The binder covers a largely nonpolar surface on a GFA family protein from Alphaproteobacteria, made up of several strands, a short helix and the loops near the end of the chain.

Target sequence: MVAPFQGGCRCGAIRYEVSAEPMATMNCHCRDCQYASGTGFSTVAVVPAAAFKLTKGEPRRFTVKGDSGQDITRCFCEVCGTPLFSEPPGGQIMVVKAGSLDDPSWLKIGGALYTKSAQPWAHIDPNGLKFERMPPGAPGVQ

The starting design is a helical minibinder of 81 residues: GDDDDEDFAEEIYNIAEEMYEVFESGDEEEVEAFAKRYKDKPYYPSLALFIFANFRANSDEGMSAEEFQEYMEIFVEAMEQ

In silico complex, binder last:
């Protein structure tokens, strides 16, 4: 049991707490996740929005529209630049960036998303689950 | 409110549990029928698929990654029809 668990930005200006176990933890190889993380993928933990709360500070928000016209908002610390979490449309889940957790070592990755755009040098477990494209209606995780 | 949000997570976990049972049955027609129940509401079962994938990765028992991948592809194709 890992919940509740905490995270925040590198400088400590932003803090949050999650009171439930992640519903899923995934490595997303879409191009937006590559740009947002600065490497070949983004490791994300999907949690119920009701289980997520800010406990200190307010992140800067950056909203983009996907090809579907649905917004997703990336939240980061404007002081130190740490990517923290994303807010997909519908308000039912939060997408927590693994690198902003106080202790991410307990995460167990369920699979790789958007493997069609994965860089050849980015590791993907050959025996793991792979989603070349998203199932219909799947939430964005960028 | 808060109760609605907790009902959301519980509903998704229940769908994931049923999905696990259906995939484990090894019956392609059951997988297709399960997928088609959600054709007009694909967000919930797609999120449940992520939960199921995550559960499989955390367990050494049950369906292999290769078996799961096969049924996942059948599931996704049926939802697209």

Its helix 1 meets the target's Met23, Ala50, Gln92 and Ile93. Helix 3 lies along the strand from Met23 to Met26 and reaches the loop from Leu129 to Pro139, which helix 4 also touches. Plausible as they may look, all structures and binding effects here are computed, not measured. Each design mutates the incumbent, the best binder so far, and is compared with it.

## Design 1: position 80

What mutating glutamate 80 to glutamine does to predicted binding is leave it about as it is. Both side chains rest against the target's Pro136 from helix 4. They are similar in size, and this contact apparently has little need of the charge. The starting design remains the incumbent.

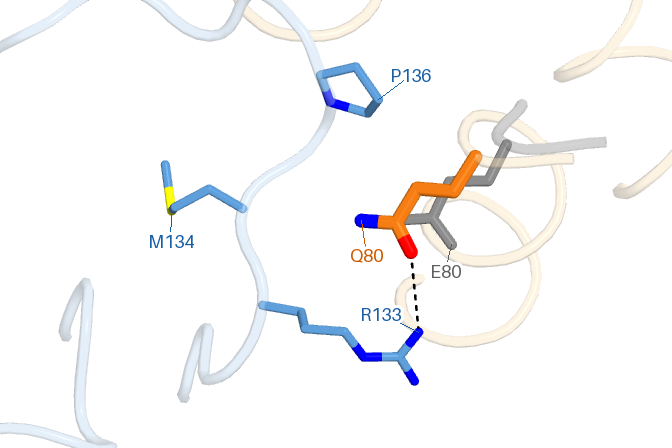
Glutamate 80 to glutamine near Arg133, Met134 and Pro136, with the old side chain in gray, the new one in orange and the target's residues in blue. In every panel, a dashed line is a polar contact in that particular model; the text counts only contacts that most of the models share.

## Design 2: position 8

Predicted binding strength for the phenylalanine 8 to leucine variant is lower than for the incumbent. From helix 1, the ring lies against the target's Gln92 and Ile93, whereas leucine reaches only Gln92. The binder's Leu47 picks up Ile93 and Pro139, but that seems a poor substitute for the broad aromatic face. Phe8 stays.

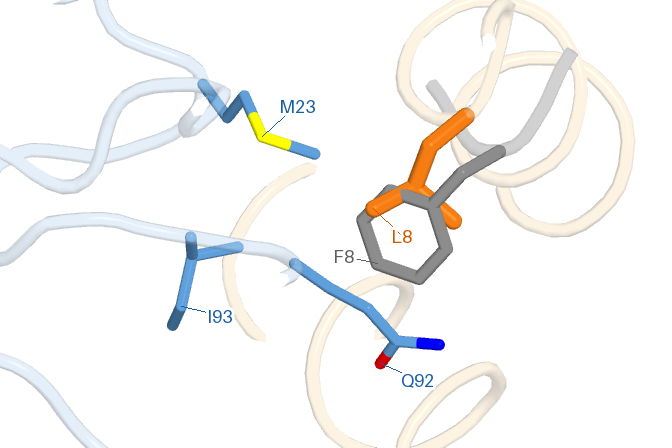
Phenylalanine 8 to leucine, with the target's Met23, Gln92 and Ile93.

## Design 3: positions 5 and 54

On this prediction, aspartate 5 to serine together with asparagine 54 to threonine would make binding stronger. In helix 1, Ser5 keeps aspartate's contact with the target's Ala50, adds Ala49 and forms a hydrogen bond to the Ala50 backbone. In helix 3, Thr54 does what asparagine did, sitting against the target's Ala24 and hydrogen bonding to the Thr25 backbone. The new contacts are at position 5, but this comparison cannot divide the credit. Both mutations enter the incumbent.

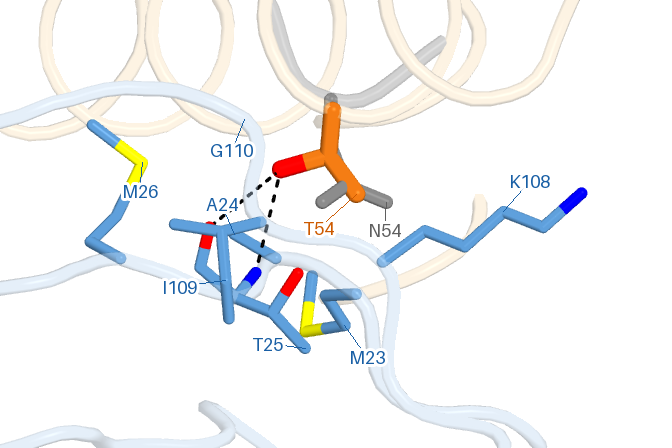
Asparagine 54 to threonine beside the target's Ala24, Thr25 and Gly110.

## Design 4: position 47

With leucine 47 to valine on the binder, computed affinity falls relative to the incumbent. Either residue touches the target's Pro139, but the binder's nearby Leu49 loses Pro135. Valine is shorter and less suited to a helix, which may unsettle this part of helix 3. Leu47 is retained.

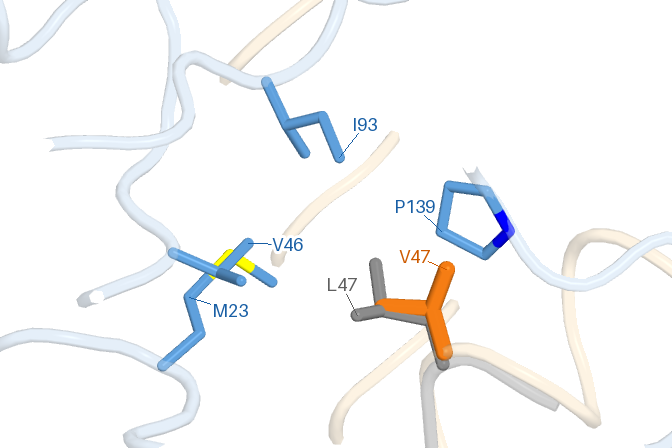
Leucine 47 to valine, with the target's Met23, Val46, Ile93 and Pro139.

## Design 5: positions 8 and 9

Mutating phenylalanine 8 to glutamine and alanine 9 to tryptophan weakens predicted binding. Gln8 gives up the target's Ile93 and only grazes Gln92. Trp9 covers both, along with Met23 and Pro48, which alanine already touched. Elsewhere, the binder's Ser5, Ile12 and Leu49 lose their packing on the target's Ala50, Met23 and Pro135, respectively. Moving the aromatic bulk one position along may disturb how helix 1 sits, and neither mutation is kept.

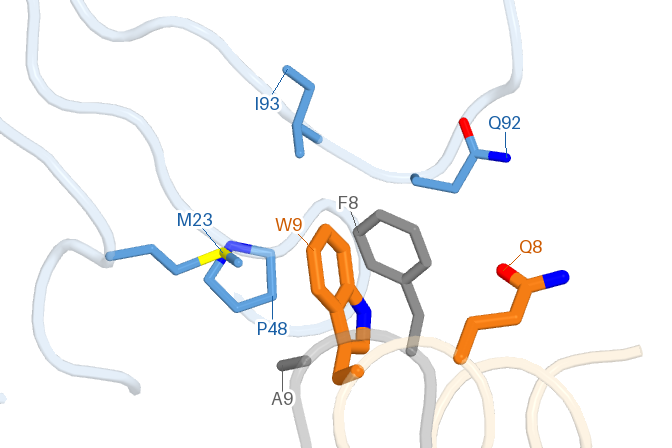
Phenylalanine 8 to glutamine and alanine 9 to tryptophan, near the target's Met23, Pro48, Gln92 and Ile93.

## Design 6: positions 42 and 54

Binding for the variant with proline 42 to glutamate and threonine 54 to isoleucine is predicted to be far weaker than for the incumbent. Pro42, at the start of helix 3, rests on the target's Pro136 and Gly137, which glutamate merely brushes. Ile54 touches the target's Ala24 and Gly110 but has no hydroxyl to bond with the Thr25 backbone. The binder's Ser46 also loses its hydrogen bond to the Pro136 backbone, while Tyr43 gains one to that of Gln92. Either mutation could be responsible, and both are dropped.

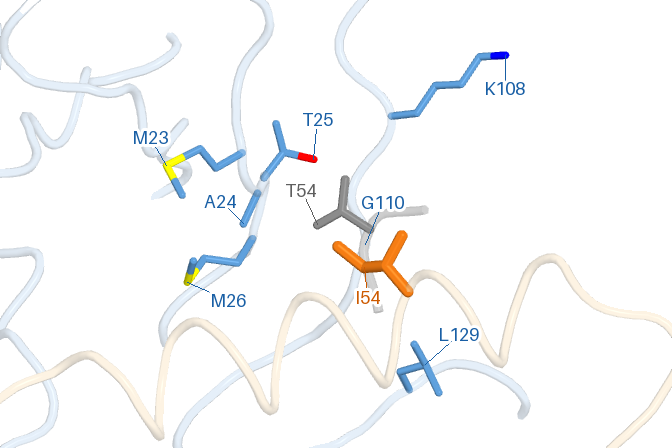
Threonine 54 to isoleucine, with the target's Ala24, Thr25 and Gly110.

## Design 7: position 54

On this prediction, threonine 54 to aspartate would make binding weaker. The contact with the target's Ala24 and the hydrogen bond to the Thr25 backbone both survive. However, the binder's Phe50 loses Phe131, Pro135 and Ala138, even as other residues move onto Phe131 and Gly110. A likely cost is shielding a negative charge from water, which a preserved hydrogen bond need not repay. Thr54 stays.

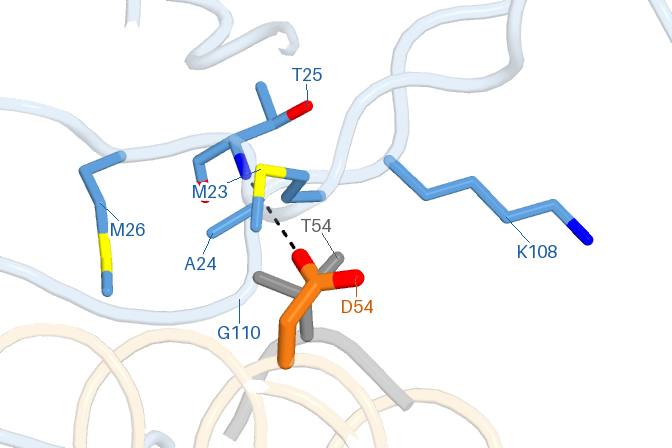
Threonine 54 to aspartate against the target's strand from Met23 to Met26.

## Design 8: position 69

The binder takes glutamine 69 to tryptophan, and its modelled affinity drops below the incumbent's. Gln69, in helix 4, hydrogen bonds to the backbone of the target's Lys130. Tryptophan leans on that lysine without making the bond, suggesting that a polar partner is worth more here than extra surface. Gln69 is retained.

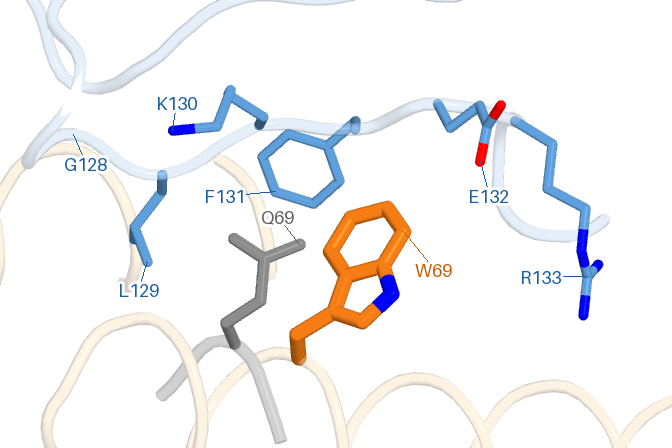
Glutamine 69 to tryptophan beside the target's Leu129, Lys130 and Phe131.

## Design 9: position 13

Mutating tyrosine 13 to tryptophan leaves predicted binding much as it is. Tyrosine touches the target's Met23 from helix 1, while tryptophan finds no consistent partner, and the binder's distant Glu80 gains a contact with Arg133. The tyrosine contact thus appears to be a minor one. With nothing gained overall, Tyr13 stays.

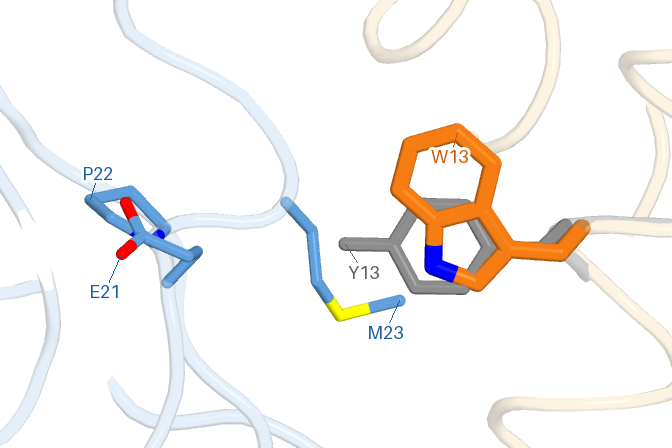
Tyrosine 13 to tryptophan near the target's Glu21, Pro22 and Met23.

## Design 10: position 53

Binding strength for the alanine 53 to leucine variant seems lower in the model than for the incumbent. Alanine, in helix 3, only skims the target's Gly110 and Leu129. Leucine presses on Leu129 and Phe131, and other binder residues gain contacts around it. Yet the binder's Phe50 loses Phe131, Ser46 loses its bond to the Pro136 backbone, and Ser5 loses its packing on the target's Ala50. Filling this gap may wedge other parts of the interface apart, and Ala53 remains.

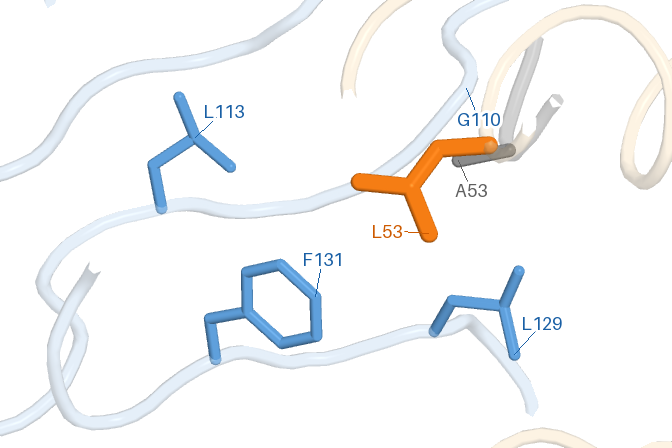
Alanine 53 to leucine, with the target's Gly110, Leu113, Leu129 and Phe131.

## Design 11: position 5

On this prediction, serine 5 to asparagine would make binding little different. Serine touches the target's Ala49 and Ala50 and bonds to the Ala50 backbone, whereas asparagine only brushes that area. The hydrogen bond seems dispensable, as is common at an edge where water can take its place. The incumbent keeps Ser5.

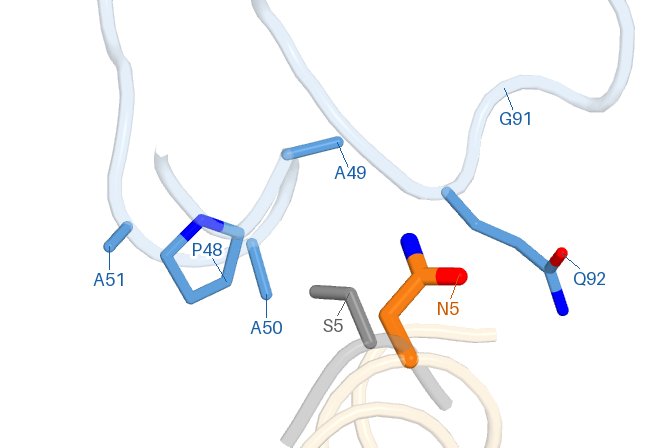
Serine 5 to asparagine near the target's Ala49, Ala50, Gly91 and Gln92.

## Design 12: position 76

With valine 76 to leucine on the binder, predicted affinity roughly matches the incumbent's. The longer side chain in helix 4 keeps the target's Pro135 and reaches Arg133, but the binder's Leu49 loses Pro135 and Glu80 loses Pro136. These changes may simply cancel. Val76 stays.

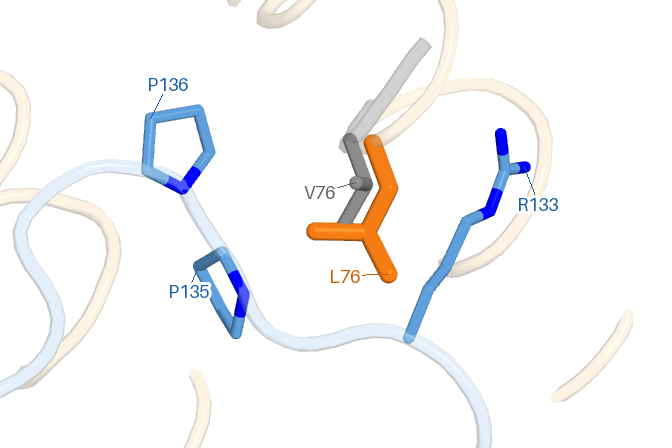
Valine 76 to leucine beside the target's Arg133, Pro135 and Pro136.

## Design 13: positions 54 and 69

What threonine 54 to leucine and glutamine 69 to tryptophan do to predicted binding is weaken it greatly. The original residues hydrogen bond to the target's backbone at Thr25 and Lys130, respectively. The mutant cannot be placed reliably on the target, so its contacts are unknown. Trp69 alone carried a smaller penalty, which suggests that the nonpolar Leu54 adds to the damage. Neither is carried forward.

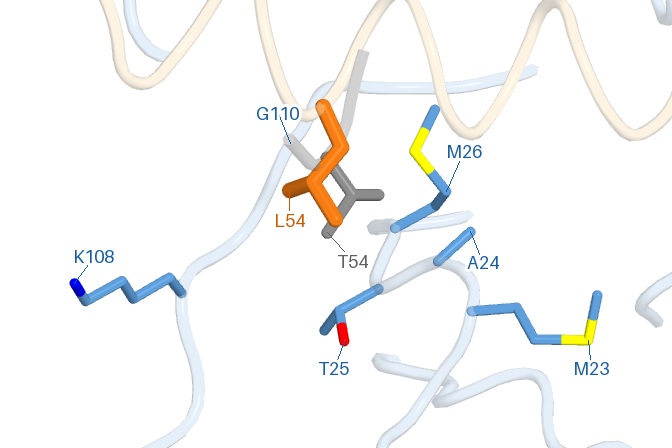
Threonine 54 to leucine, with the target's Ala24, Thr25 and Gly110.

## Design 14: position 5

Computed binding strength for the serine 5 to histidine variant is about level with the incumbent. Histidine gives up serine's hold on the target's Ala49 and Ala50 and makes no lasting contact, while the binder's Ala53 gains Phe131. Ser5 stays, though it is evidently replaceable. That hints that Thr54 mattered more in design 3, although that mutation has not been tested alone.

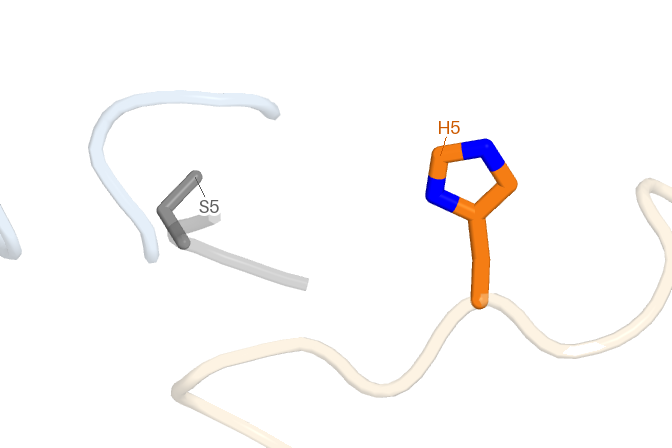
Serine 5 to histidine, with the old binder laid onto the new pose and no target residue close enough to draw.

## Design 15: position 51

On this prediction, isoleucine 51 to asparagine would make binding stronger. Isoleucine, in helix 3, packs against the target's Met23, whereas asparagine hydrogen bonds to that residue's backbone. A strand can expose polar backbone groups even where its side chains are greasy, and giving one a partner probably accounts for the gain. Asn51 joins the incumbent.

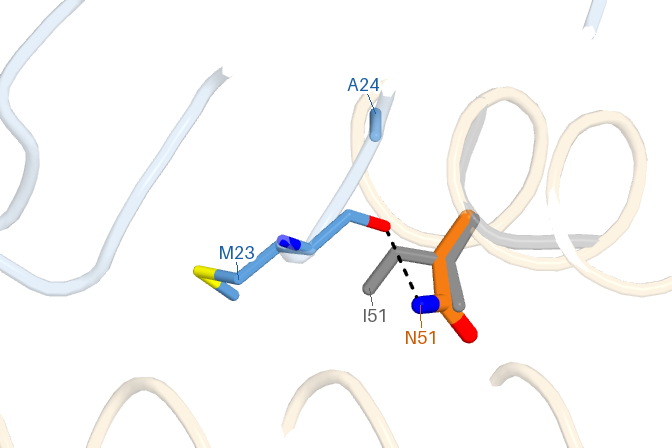
Isoleucine 51 to asparagine beside the target's Met23 and Ala24.

## Design 16: positions 51 and 53

The binder takes asparagine 51 to histidine and alanine 53 to leucine, and its predicted affinity falls far below the incumbent's. His51 preserves the bond to the target's Met23 backbone, while Leu53 trades alanine's contact with Gly110 for Leu129. The binder's Phe50 again loses Phe131, and Ser46 and Met79 lose Pro135 and Pro136, respectively. Leu53 was unfavorable before, and a bulkier residue at 51 may compound the crowding. Both are discarded.

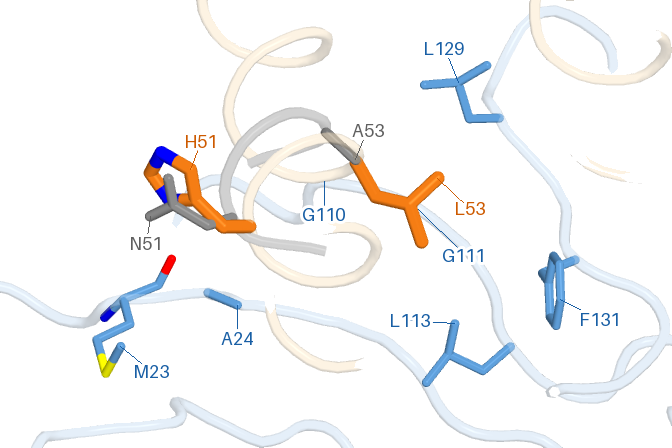
Asparagine 51 to histidine and alanine 53 to leucine, with the target's Met23, Gly110, Leu129 and Phe131.

## Design 17: position 47

Mutating leucine 47 to phenylalanine weakens modelled binding. In the incumbent, leucine lightly touches the target's Met23, Val46, Ile93 and Pro139, and the ring sits firmly on Val46, Ile93 and Pro139. Helix 1 gains contacts too, but the binder's Phe50 loses Pro139 and Thr54 loses its packing on Thr25. Since valine also fared worse, leucine's size and shape seem to suit the seating of helix 3. Leu47 stays.

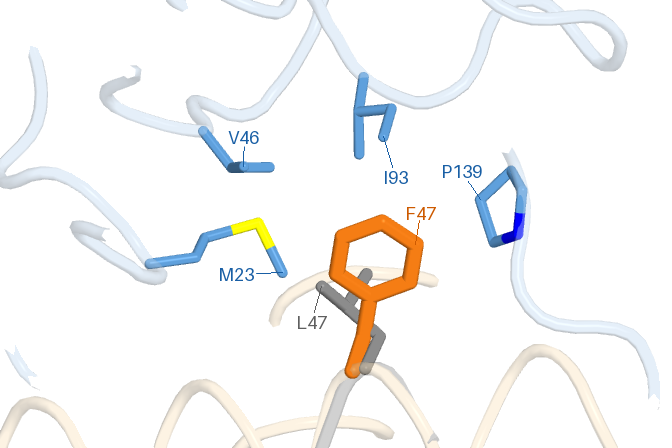
Leucine 47 to phenylalanine among the target's Met23, Val46, Ile93 and Pro139.

## Design 18: position 54

Predicted binding strength for the threonine 54 to glutamate variant is far lower than for the incumbent. Glutamate keeps the bond to the target's Thr25 backbone but packs on Lys108 and Gly110 in place of Ala24 and Thr25. The start of helix 3 rearranges, with the binder's Pro42 and Ser46 losing contacts on the stretch from Pro135 to Gly137 and Tyr43 finding new ones. As with aspartate, the charge probably suits the site poorly, and the extra length may make matters worse. Thr54 is retained.

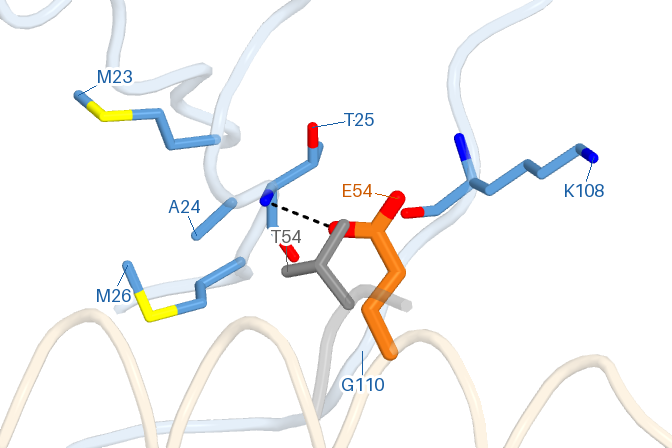
Threonine 54 to glutamate near the target's Ala24, Thr25, Lys108 and Gly110.

## Design 19: position 50

On this prediction, phenylalanine 50 to leucine would make binding stronger. From the middle of helix 3, leucine keeps the target's Met26, Leu113, Phe131 and Met134 but gives up Pro135, Ala138 and Pro139. The binder's Leu47 gains Met23, while Pro42, Ser46 and Met79 lose contacts with Pro135 or Pro136. These contacts do not explain the gain, though leucine may fit the hydrophobic pocket with less strain. Leu50 enters the incumbent.

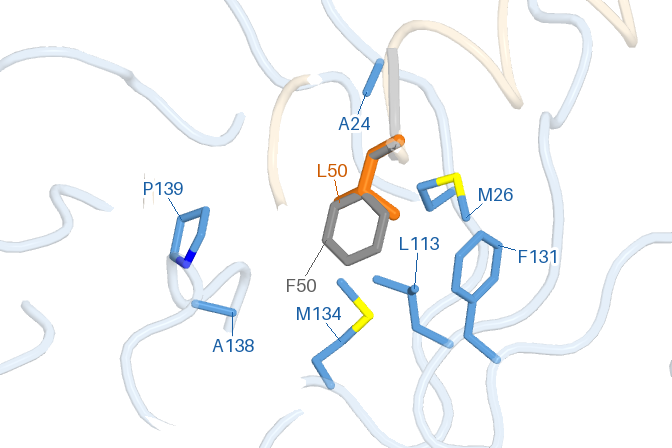
Phenylalanine 50 to leucine, with the target's Met26, Leu113, Phe131 and Met134.

## The resulting binder

Design 19 is the best overall, with a confidently modelled interface and far stronger predicted binding than the start. It carries aspartate 5 to serine, phenylalanine 50 to leucine, isoleucine 51 to asparagine and asparagine 54 to threonine.

Final sequence: GDDDSEDFAEEIYNIAEEMYEVFESGDEEEVEAFAKRYKDKPYYPSLALLNFATFRANSDEGMSAEEFQEYMEIFVEAMEQ

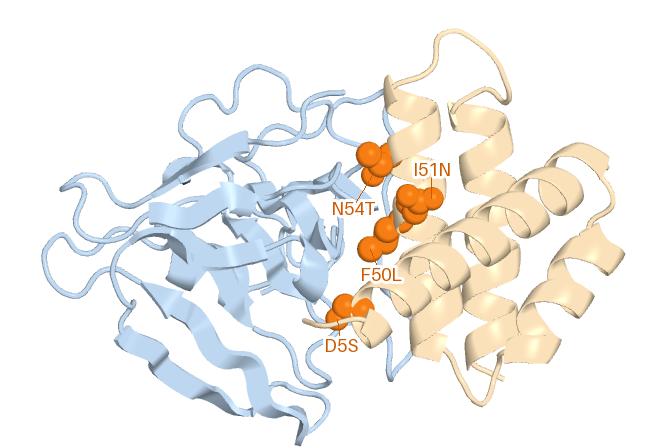
The whole final complex, with the target in pale blue, the binder in pale orange and the side chains that differ from the start as orange spheres.

## What the target wants

The predictions favor a binder whose helix 3 combines moderate hydrophobic bulk with small polar side chains. Leucine at 50 suits the pocket formed by the target's Met26, Leu113, Phe131 and Met134, supported by leucine at 47 and alanine at 53. Neutral hydrogen-bonding residues do best facing the target's backbone: the binder's Asn51 at Met23, Thr54 at Thr25 and, from helix 4, Gln69 at Lys130. In helix 1, the aromatic ring of Phe8 is preferred over leucine against the target's Gln92 and Ile93.

Binder positions 5, 13, 76 and 80 tolerate the substitutions tried. The models argue against an acidic residue at 54, and probably a large nonpolar one too, although those were tested only alongside other mutations. They also disfavor valine or phenylalanine at 47, leucine at 53 and tryptophan at 69. On this surface, a side chain that adds contacts of its own is often predicted to cost more than it brings when its neighbors lose theirs.